# Refining a helical minibinder against an acylphosphatase

The starting design is a three-helix minibinder of 67 residues, set against an acylphosphatase from Erysipelotrichia. All structures and effects described here are computed, not measured, and real binding may differ.

Target sequence: MVRKYYIFKGRVQGVGFRFTMYREATRLNLTGWVKNLYDGDVEACIQGDEQSINRLLKAMQSGHFIRIESMDVEELEVLPSESSFEMKN

Starting design: SELEELQLELIRFMEENYPDEWREWERLMREAERDGGRQYELNQRANEIFERGMRRLLRELRRRALR

Predicted structure:
């Protein structure tokens, strides 16, 4: 069980990034949230099994429209009470 | 991949069933790339079209699978 904070850079807004991550994260039993930033980047907190997080990130890279050019990653302390993955506005 | 195939199916679905919305999505994405000052606003409008289209497609695929 790990929790990580990401900033995703590239073609990540306008292309269903938040919706895609919400669906895949939920299917993988991951918790956290994803939000568009005003500068065109996307930020997310993703918590769960580390192998499942890696599978999520690989799935996000495999889309026709989404292009992740880089990501910043920071490890965070786990939030044991978090039970869902949410799309934030 | 499964995600790539789904997104390619989205293109066909939107072109066949919601062509005006899809042309608007294309227009919004082009304008967002050209106009950094309005990029966030244009991307949010594009996301609304994309997400609505994907929800419609997923509903249709579920309906076909129940036959």

Helix 1 of the binder lies along the target loop from Ser62 to Phe65, and Trp22 and Trp25 of helix 2 also rest against target Phe65. Helix 3 crosses a second target loop, Gln13 to Gly16, whose backbone forms hydrogen bonds with binder Asn47. The early part of this helix meets target Asn36 to Asp39, and its later turns cover target Phe19.

Each trial mutates the best design so far, called the reference, and is judged against it.

## The outer contacts of helices 1 and 3

Trial 1 puts arginine in place of Glu4, and the design is predicted to bind better. On helix 1, the glutamate only grazes target Ser62 and His64, whereas the arginine lies against His64. Its longer reach or opposite charge may be what helps. This design becomes the reference.

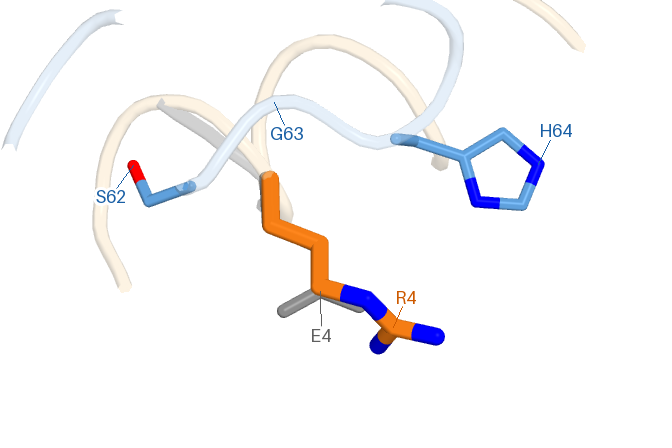
Arginine in place of Glu4 near target Ser62, Gly63 and His64, with the old side chain gray, the new one orange and target residues blue. In every panel, a dashed line is a polar contact in that particular model; the text counts only contacts that most of the models share.

With arginine in place of Gln39, trial 2 reduces predicted binding. The glutamine, early in helix 3, hydrogen bonds to the backbone of target Asp39. Arginine loses that bond and forms no salt bridge in return, so a nearby opposite charge is no guarantee of pairing. Gln39 stays.

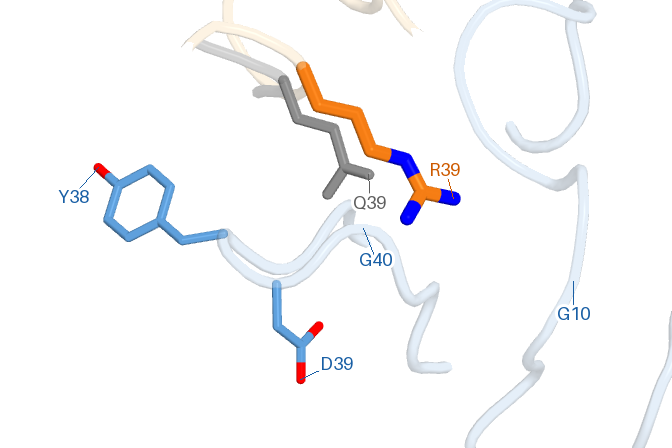
Arginine in place of Gln39, with target Gly10, Tyr38, Asp39 and Gly40.

Trial 3, phenylalanine in place of Leu3, is predicted to bind far worse. The ring keeps the leucine's contacts with target Thr20 and Gly63 and adds Ile66, so the contacts do not explain the loss. It may be too bulky or rigid for this spot on helix 1, and the leucine is kept.

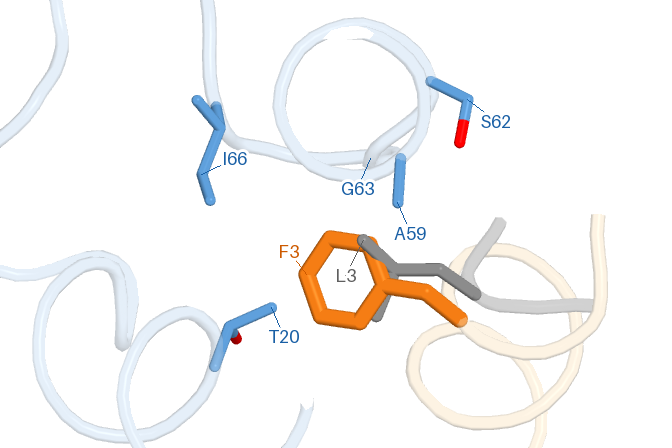
Phenylalanine in place of Leu3, with target Thr20, Gly63 and Ile66.

## The target's Gly14 and His64 loops

Trial 4 combines aspartate in place of Asn47 with valine in place of Glu51, and predicted binding is greatly improved. Binder Asp47 keeps the hydrogen bonds to the backbone of target Gly14, Val15 and Gly16, and adds a salt bridge to Arg18 and a hydrogen bond to Asn36. A turn further along helix 3, Val51 rests on target Phe19 as the glutamate did. Binder Gln44 also gains bonds to target Arg18 and the Asn89 backbone.

A carboxylate is well suited to a site of backbone amides and an arginine, although the contributions of the two mutations cannot be separated. Both enter the reference.

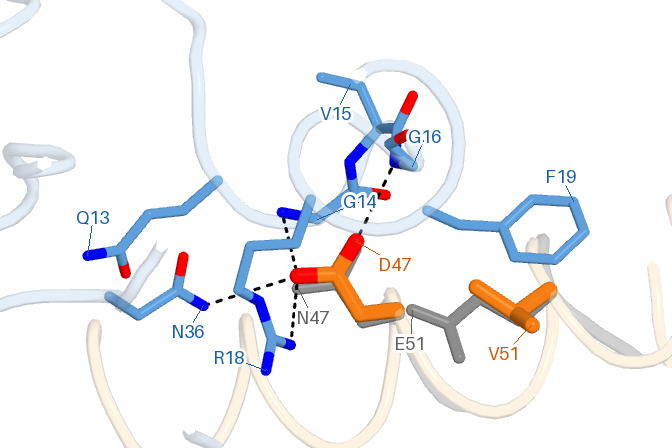
Aspartate in place of Asn47 and valine in place of Glu51, with target Gly14 to Gly16, Arg18, Phe19 and Asn36.

In trial 5, asparagine in place of Arg4 and leucine in place of Gln7 sharply reduce predicted binding. Binder Gln7 hydrogen bonds to the backbone of target His64 and Phe65, while leucine can only lean on Gly63 and His64. Asn4 gains a bond to the target His64 backbone, but Ser1 loses its bond to the target Ser62 backbone. Removing the polar group at position 7 is a plausible cause, though not an isolated one. Neither mutation is kept.

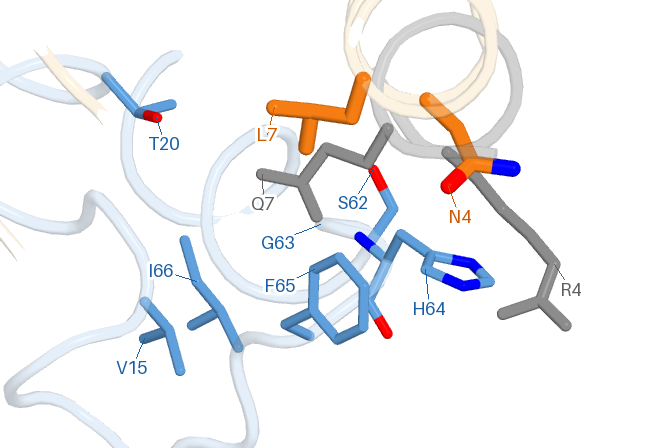
Asparagine in place of Arg4 and leucine in place of Gln7, with target Ser62 to Ile66.

Predicted binding is essentially unchanged in trial 6, which has leucine in place of Asn43 on helix 3. Leucine still touches target Gln13 but cannot hydrogen bond to it. Binder Gln44 picks up a bond to Gln13, perhaps compensating, while losing the one to target Arg18. The reference stands.

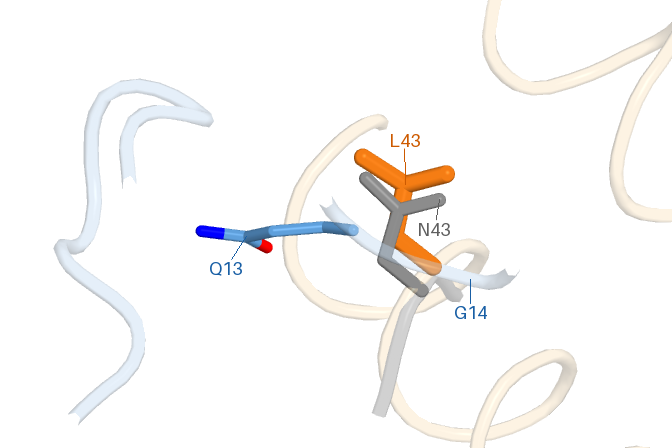
Leucine in place of Asn43, with target Gln13 and Gly14.

Trial 7 tries threonine in place of Asn43 and is predicted to bind about as well as the reference, which is retained. Threonine preserves both the packing and the hydrogen bond with target Gln13. Here and in trial 6, binder Gln39 loses its bond to the target Asp39 backbone at no evident cost, so that bond alone may not explain trial 2.

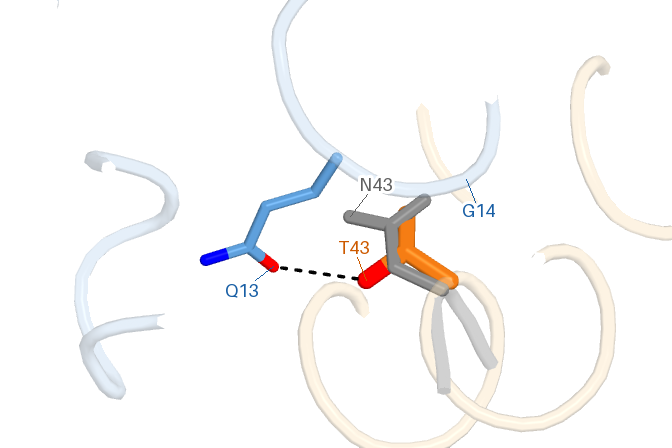
Threonine in place of Asn43, with target Gln13 and Gly14.

Aspartate in place of Asn43 and glutamine in place of Asp47 make up trial 8, which is predicted to bind far worse. The complex cannot be modelled reliably, so there are no new contacts to read. The longer, neutral glutamine may be unable to reproduce the aspartate's bonds, but the new charge at position 43 could also matter. Both are discarded.

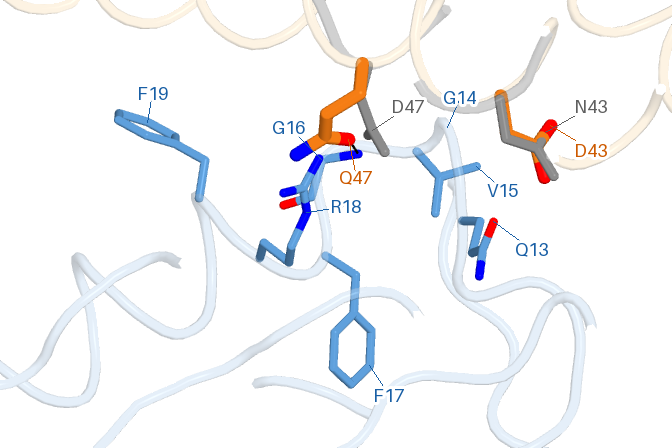
Aspartate in place of Asn43 and glutamine in place of Asp47, with target Gln13 to Phe19.

Trial 9 sets tryptophan in place of Gln7, and predicted binding is reduced. The large ring spreads over target Val15 and Gly63 to Ile66 but gives up the glutamine's backbone hydrogen bonds, and binder Phe50 loses contact with target Phe65. Broader packing seems a poor substitute for a polar partner to this loop. The reference is unchanged.

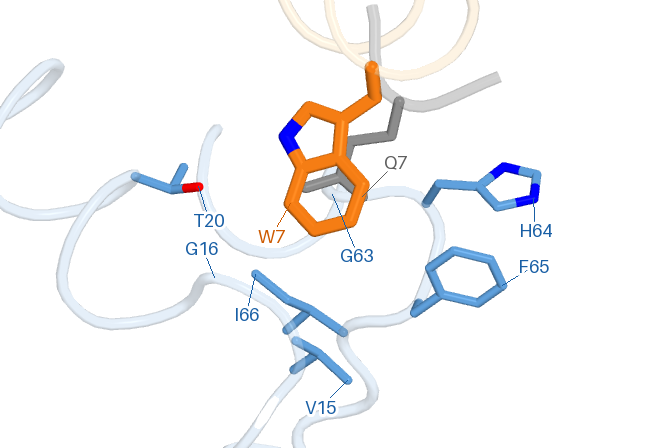
Tryptophan in place of Gln7, with target Val15 and Gly63 to Ile66.

With threonine in place of Met29 and tyrosine in place of Asn43, trial 10 is predicted to bind worse. Met29 reaches from helix 2 to target Gly14, which the shorter threonine hardly meets. Tyr43 covers target Gln13 and Gly14 without a hydrogen bond, and binder Ala46 loses its contact with Gly14. Either mutation could disturb the close fit around this glycine, and neither is adopted.

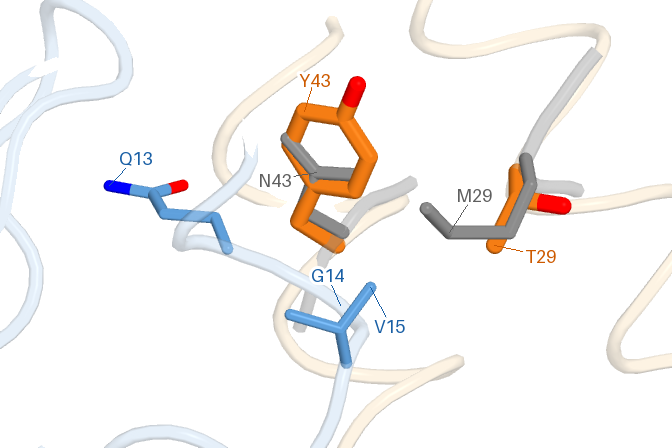
Threonine in place of Met29 and tyrosine in place of Asn43, with target Gln13, Gly14 and Val15.

Trial 11 pairs glycine in place of Ala46 with serine in place of Asp47, and predicted binding is greatly reduced. Serine holds the backbone of target Gly14 but loses the bonds to Val15, Gly16, Arg18 and Asn36. Glycine removes the methyl group that rests on target Gly14 and may also loosen helix 3. Both losses could contribute, and the reference keeps Ala46 and Asp47.

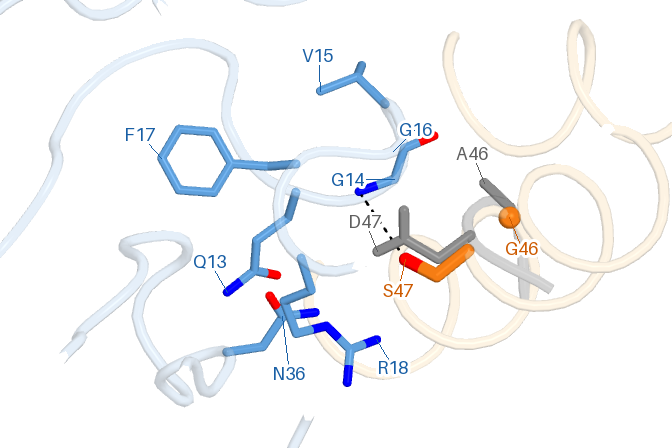
Glycine in place of Ala46 and serine in place of Asp47, with target Gly14 to Gly16, Arg18 and Asn36.

## Around target Phe65

Methionine in place of Leu3 and tyrosine in place of Phe50 leave predicted binding about the same in trial 12. The methionine stays on target Thr20 and exchanges Gly63 for Glu24. The tyrosine, on helix 3, covers target Val15, Gly16 and Phe65 just as phenylalanine does. Similar side chains appear to do similar jobs here, and the pair is not carried forward.

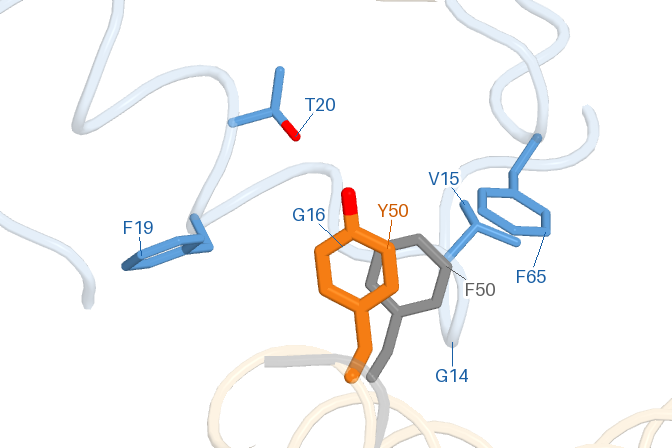
Tyrosine in place of Phe50, with target Val15, Gly16 and Phe65.

Trial 13, aspartate in place of Gln7, is predicted to bind better. Aspartate keeps the hydrogen bond to the target His64 backbone, loses the one to Phe65, and now nestles against both residues. A short, charged side chain may fit this loop more snugly while supplying the polar group that leucine and tryptophan did not offer it. Asp7 joins the reference.

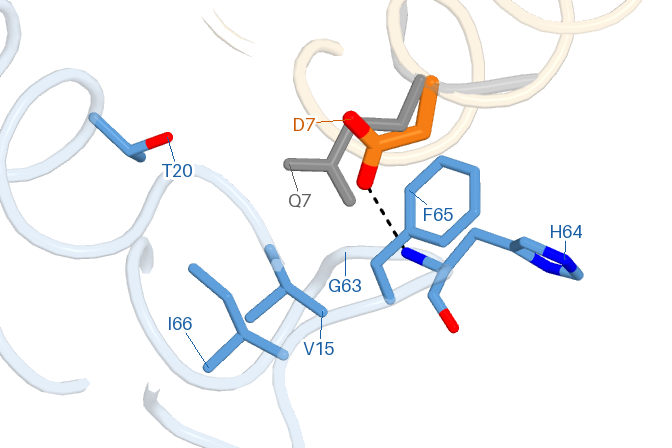
Aspartate in place of Gln7, with target Gly63, His64 and Phe65.

In trial 14, phenylalanine in place of Ile11 comes with leucine in place of Phe50, and the design is predicted to bind far worse. Both original residues press on target Phe65. The new Phe11 only brushes it, while Leu50 keeps target Val15 but loses Gly16 and Phe65. Loosening this hydrophobic cluster from two sides probably explains the drop, and both mutations are set aside.

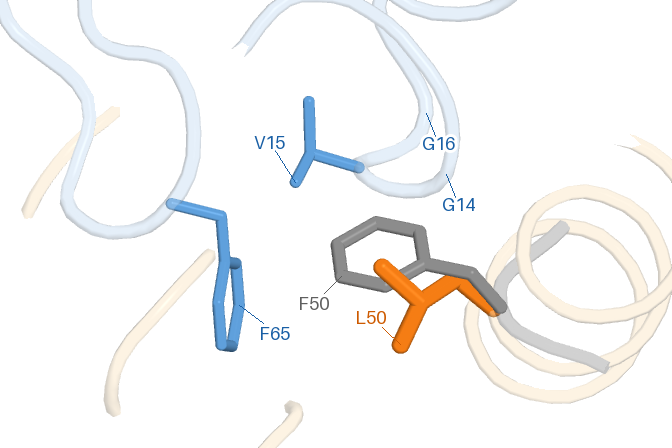
Leucine in place of Phe50, with target Val15, Gly16 and Phe65.

Trial 15 puts leucine in place of Ile11, with predicted binding essentially unchanged. Leucine also makes only a glancing contact with target Phe65, so close packing from position 11 seems dispensable. The loss in trial 14 is thus more likely due to the missing ring at position 50 or the added bulk at position 11. Ile11 remains.

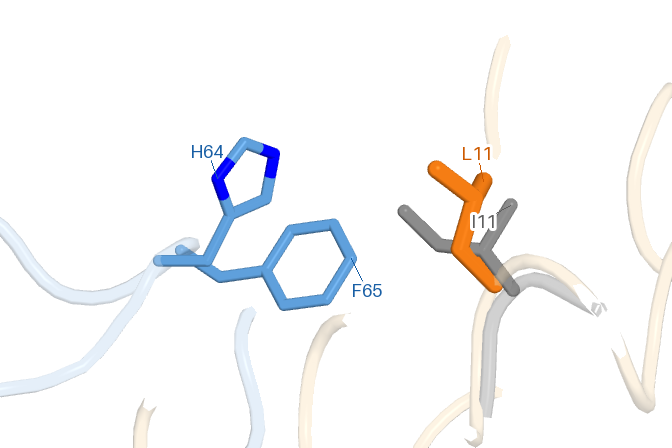
Leucine in place of Ile11, with target His64 and Phe65.

Lysine in place of Arg4, in trial 16, is predicted to bind about equally well. In the current reference the arginine lies against target Gly63, and lysine does the same. This suggests that either long, positive side chain serves, and the reference keeps arginine.

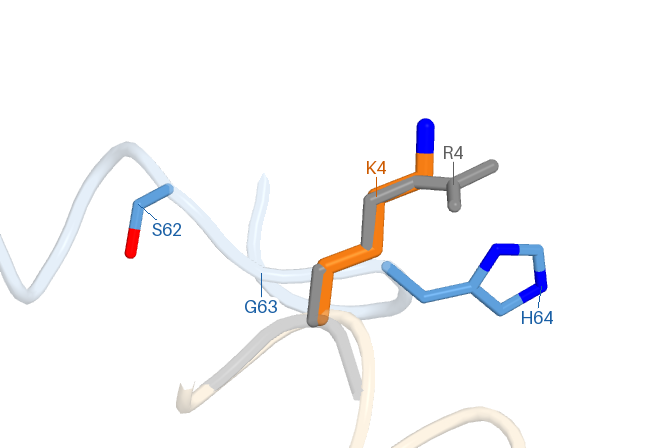
Lysine in place of Arg4, with target Ser62, Gly63 and His64.

## Helix 3 at target Tyr38 and Phe19

Trial 17 has isoleucine in place of Tyr40 and tryptophan in place of Val51, and predicted binding is strongly reduced. The tyrosine lies across target Asn36, Leu37 and Tyr38, whereas isoleucine meets Tyr38 and Asp39. Tryptophan keeps target Phe19 and reaches Met87, and binder Asn43 loses its hydrogen bond to target Gln13. The cost may come from losing a flat ring at position 40, from crowding at position 51, or from both. Neither mutation is retained.

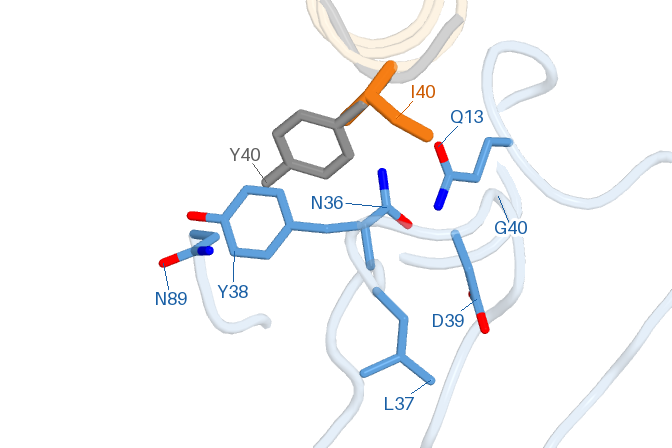
Isoleucine in place of Tyr40, with target Asn36 to Asp39.

With methionine in place of Arg55, trial 18 shows no clear change in predicted binding. Both side chains rest on target Phe19, which suggests that this contact uses the arginine's hydrocarbon stem more than its charge. Arg55 stays.

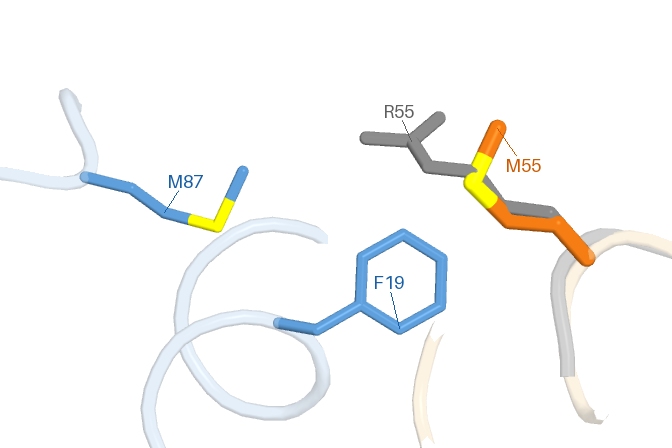
Methionine in place of Arg55, with target Phe19 and Met87.

## The whole interface

The best design is the reference set in trial 13. It carries arginine in place of Glu4, aspartate in place of Gln7, aspartate in place of Asn47 and valine in place of Glu51. It is predicted to bind far better than the starting design, and its interface is modelled with confidence.

Final design: SELRELDLELIRFMEENYPDEWREWERLMREAERDGGRQYELNQRADEIFVRGMRRLLRELRRRALR

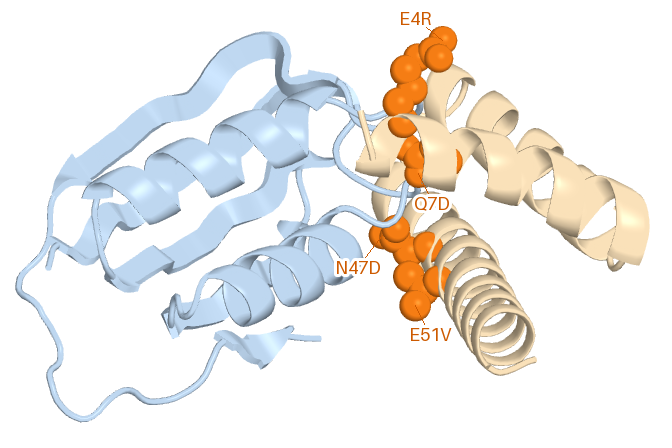
The whole final complex, with the target pale blue, the binder pale orange and the side chains that differ from the start as orange spheres.

The predictions favor a binder that offers a short, acidic side chain to each of two target loops. Aspartate at position 47, introduced together with valine at 51, engages the backbone of target Gly14 to Gly16 along with Arg18 and Asn36. Aspartate at position 7 holds the backbone of target His64, and nearby position 4 does best with arginine or lysine.

Around these polar anchors, the favored designs keep a close hydrophobic fit. An aromatic ring at position 50 joins binder Trp22 and Trp25 on target Phe65, while Met29 and Ala46 flank target Gly14. Binder Tyr40 covers target Asn36 to Tyr38, and Val51, Met54 and Leu58 cover target Phe19. These roles are inferred from contacts and paired mutations, so they are less certain individually. There is some freedom at positions 11 (leucine), 43 (leucine or threonine) and 55 (methionine).

The predictions disfavor large rings at positions 3 and 7, arginine at 39, and the paired mutations that remove the carboxylate at 47, the methionine at 29 or the rings at 40 and 50. On this target, they reward a side chain of fitting size and polarity over one that simply touches more residues.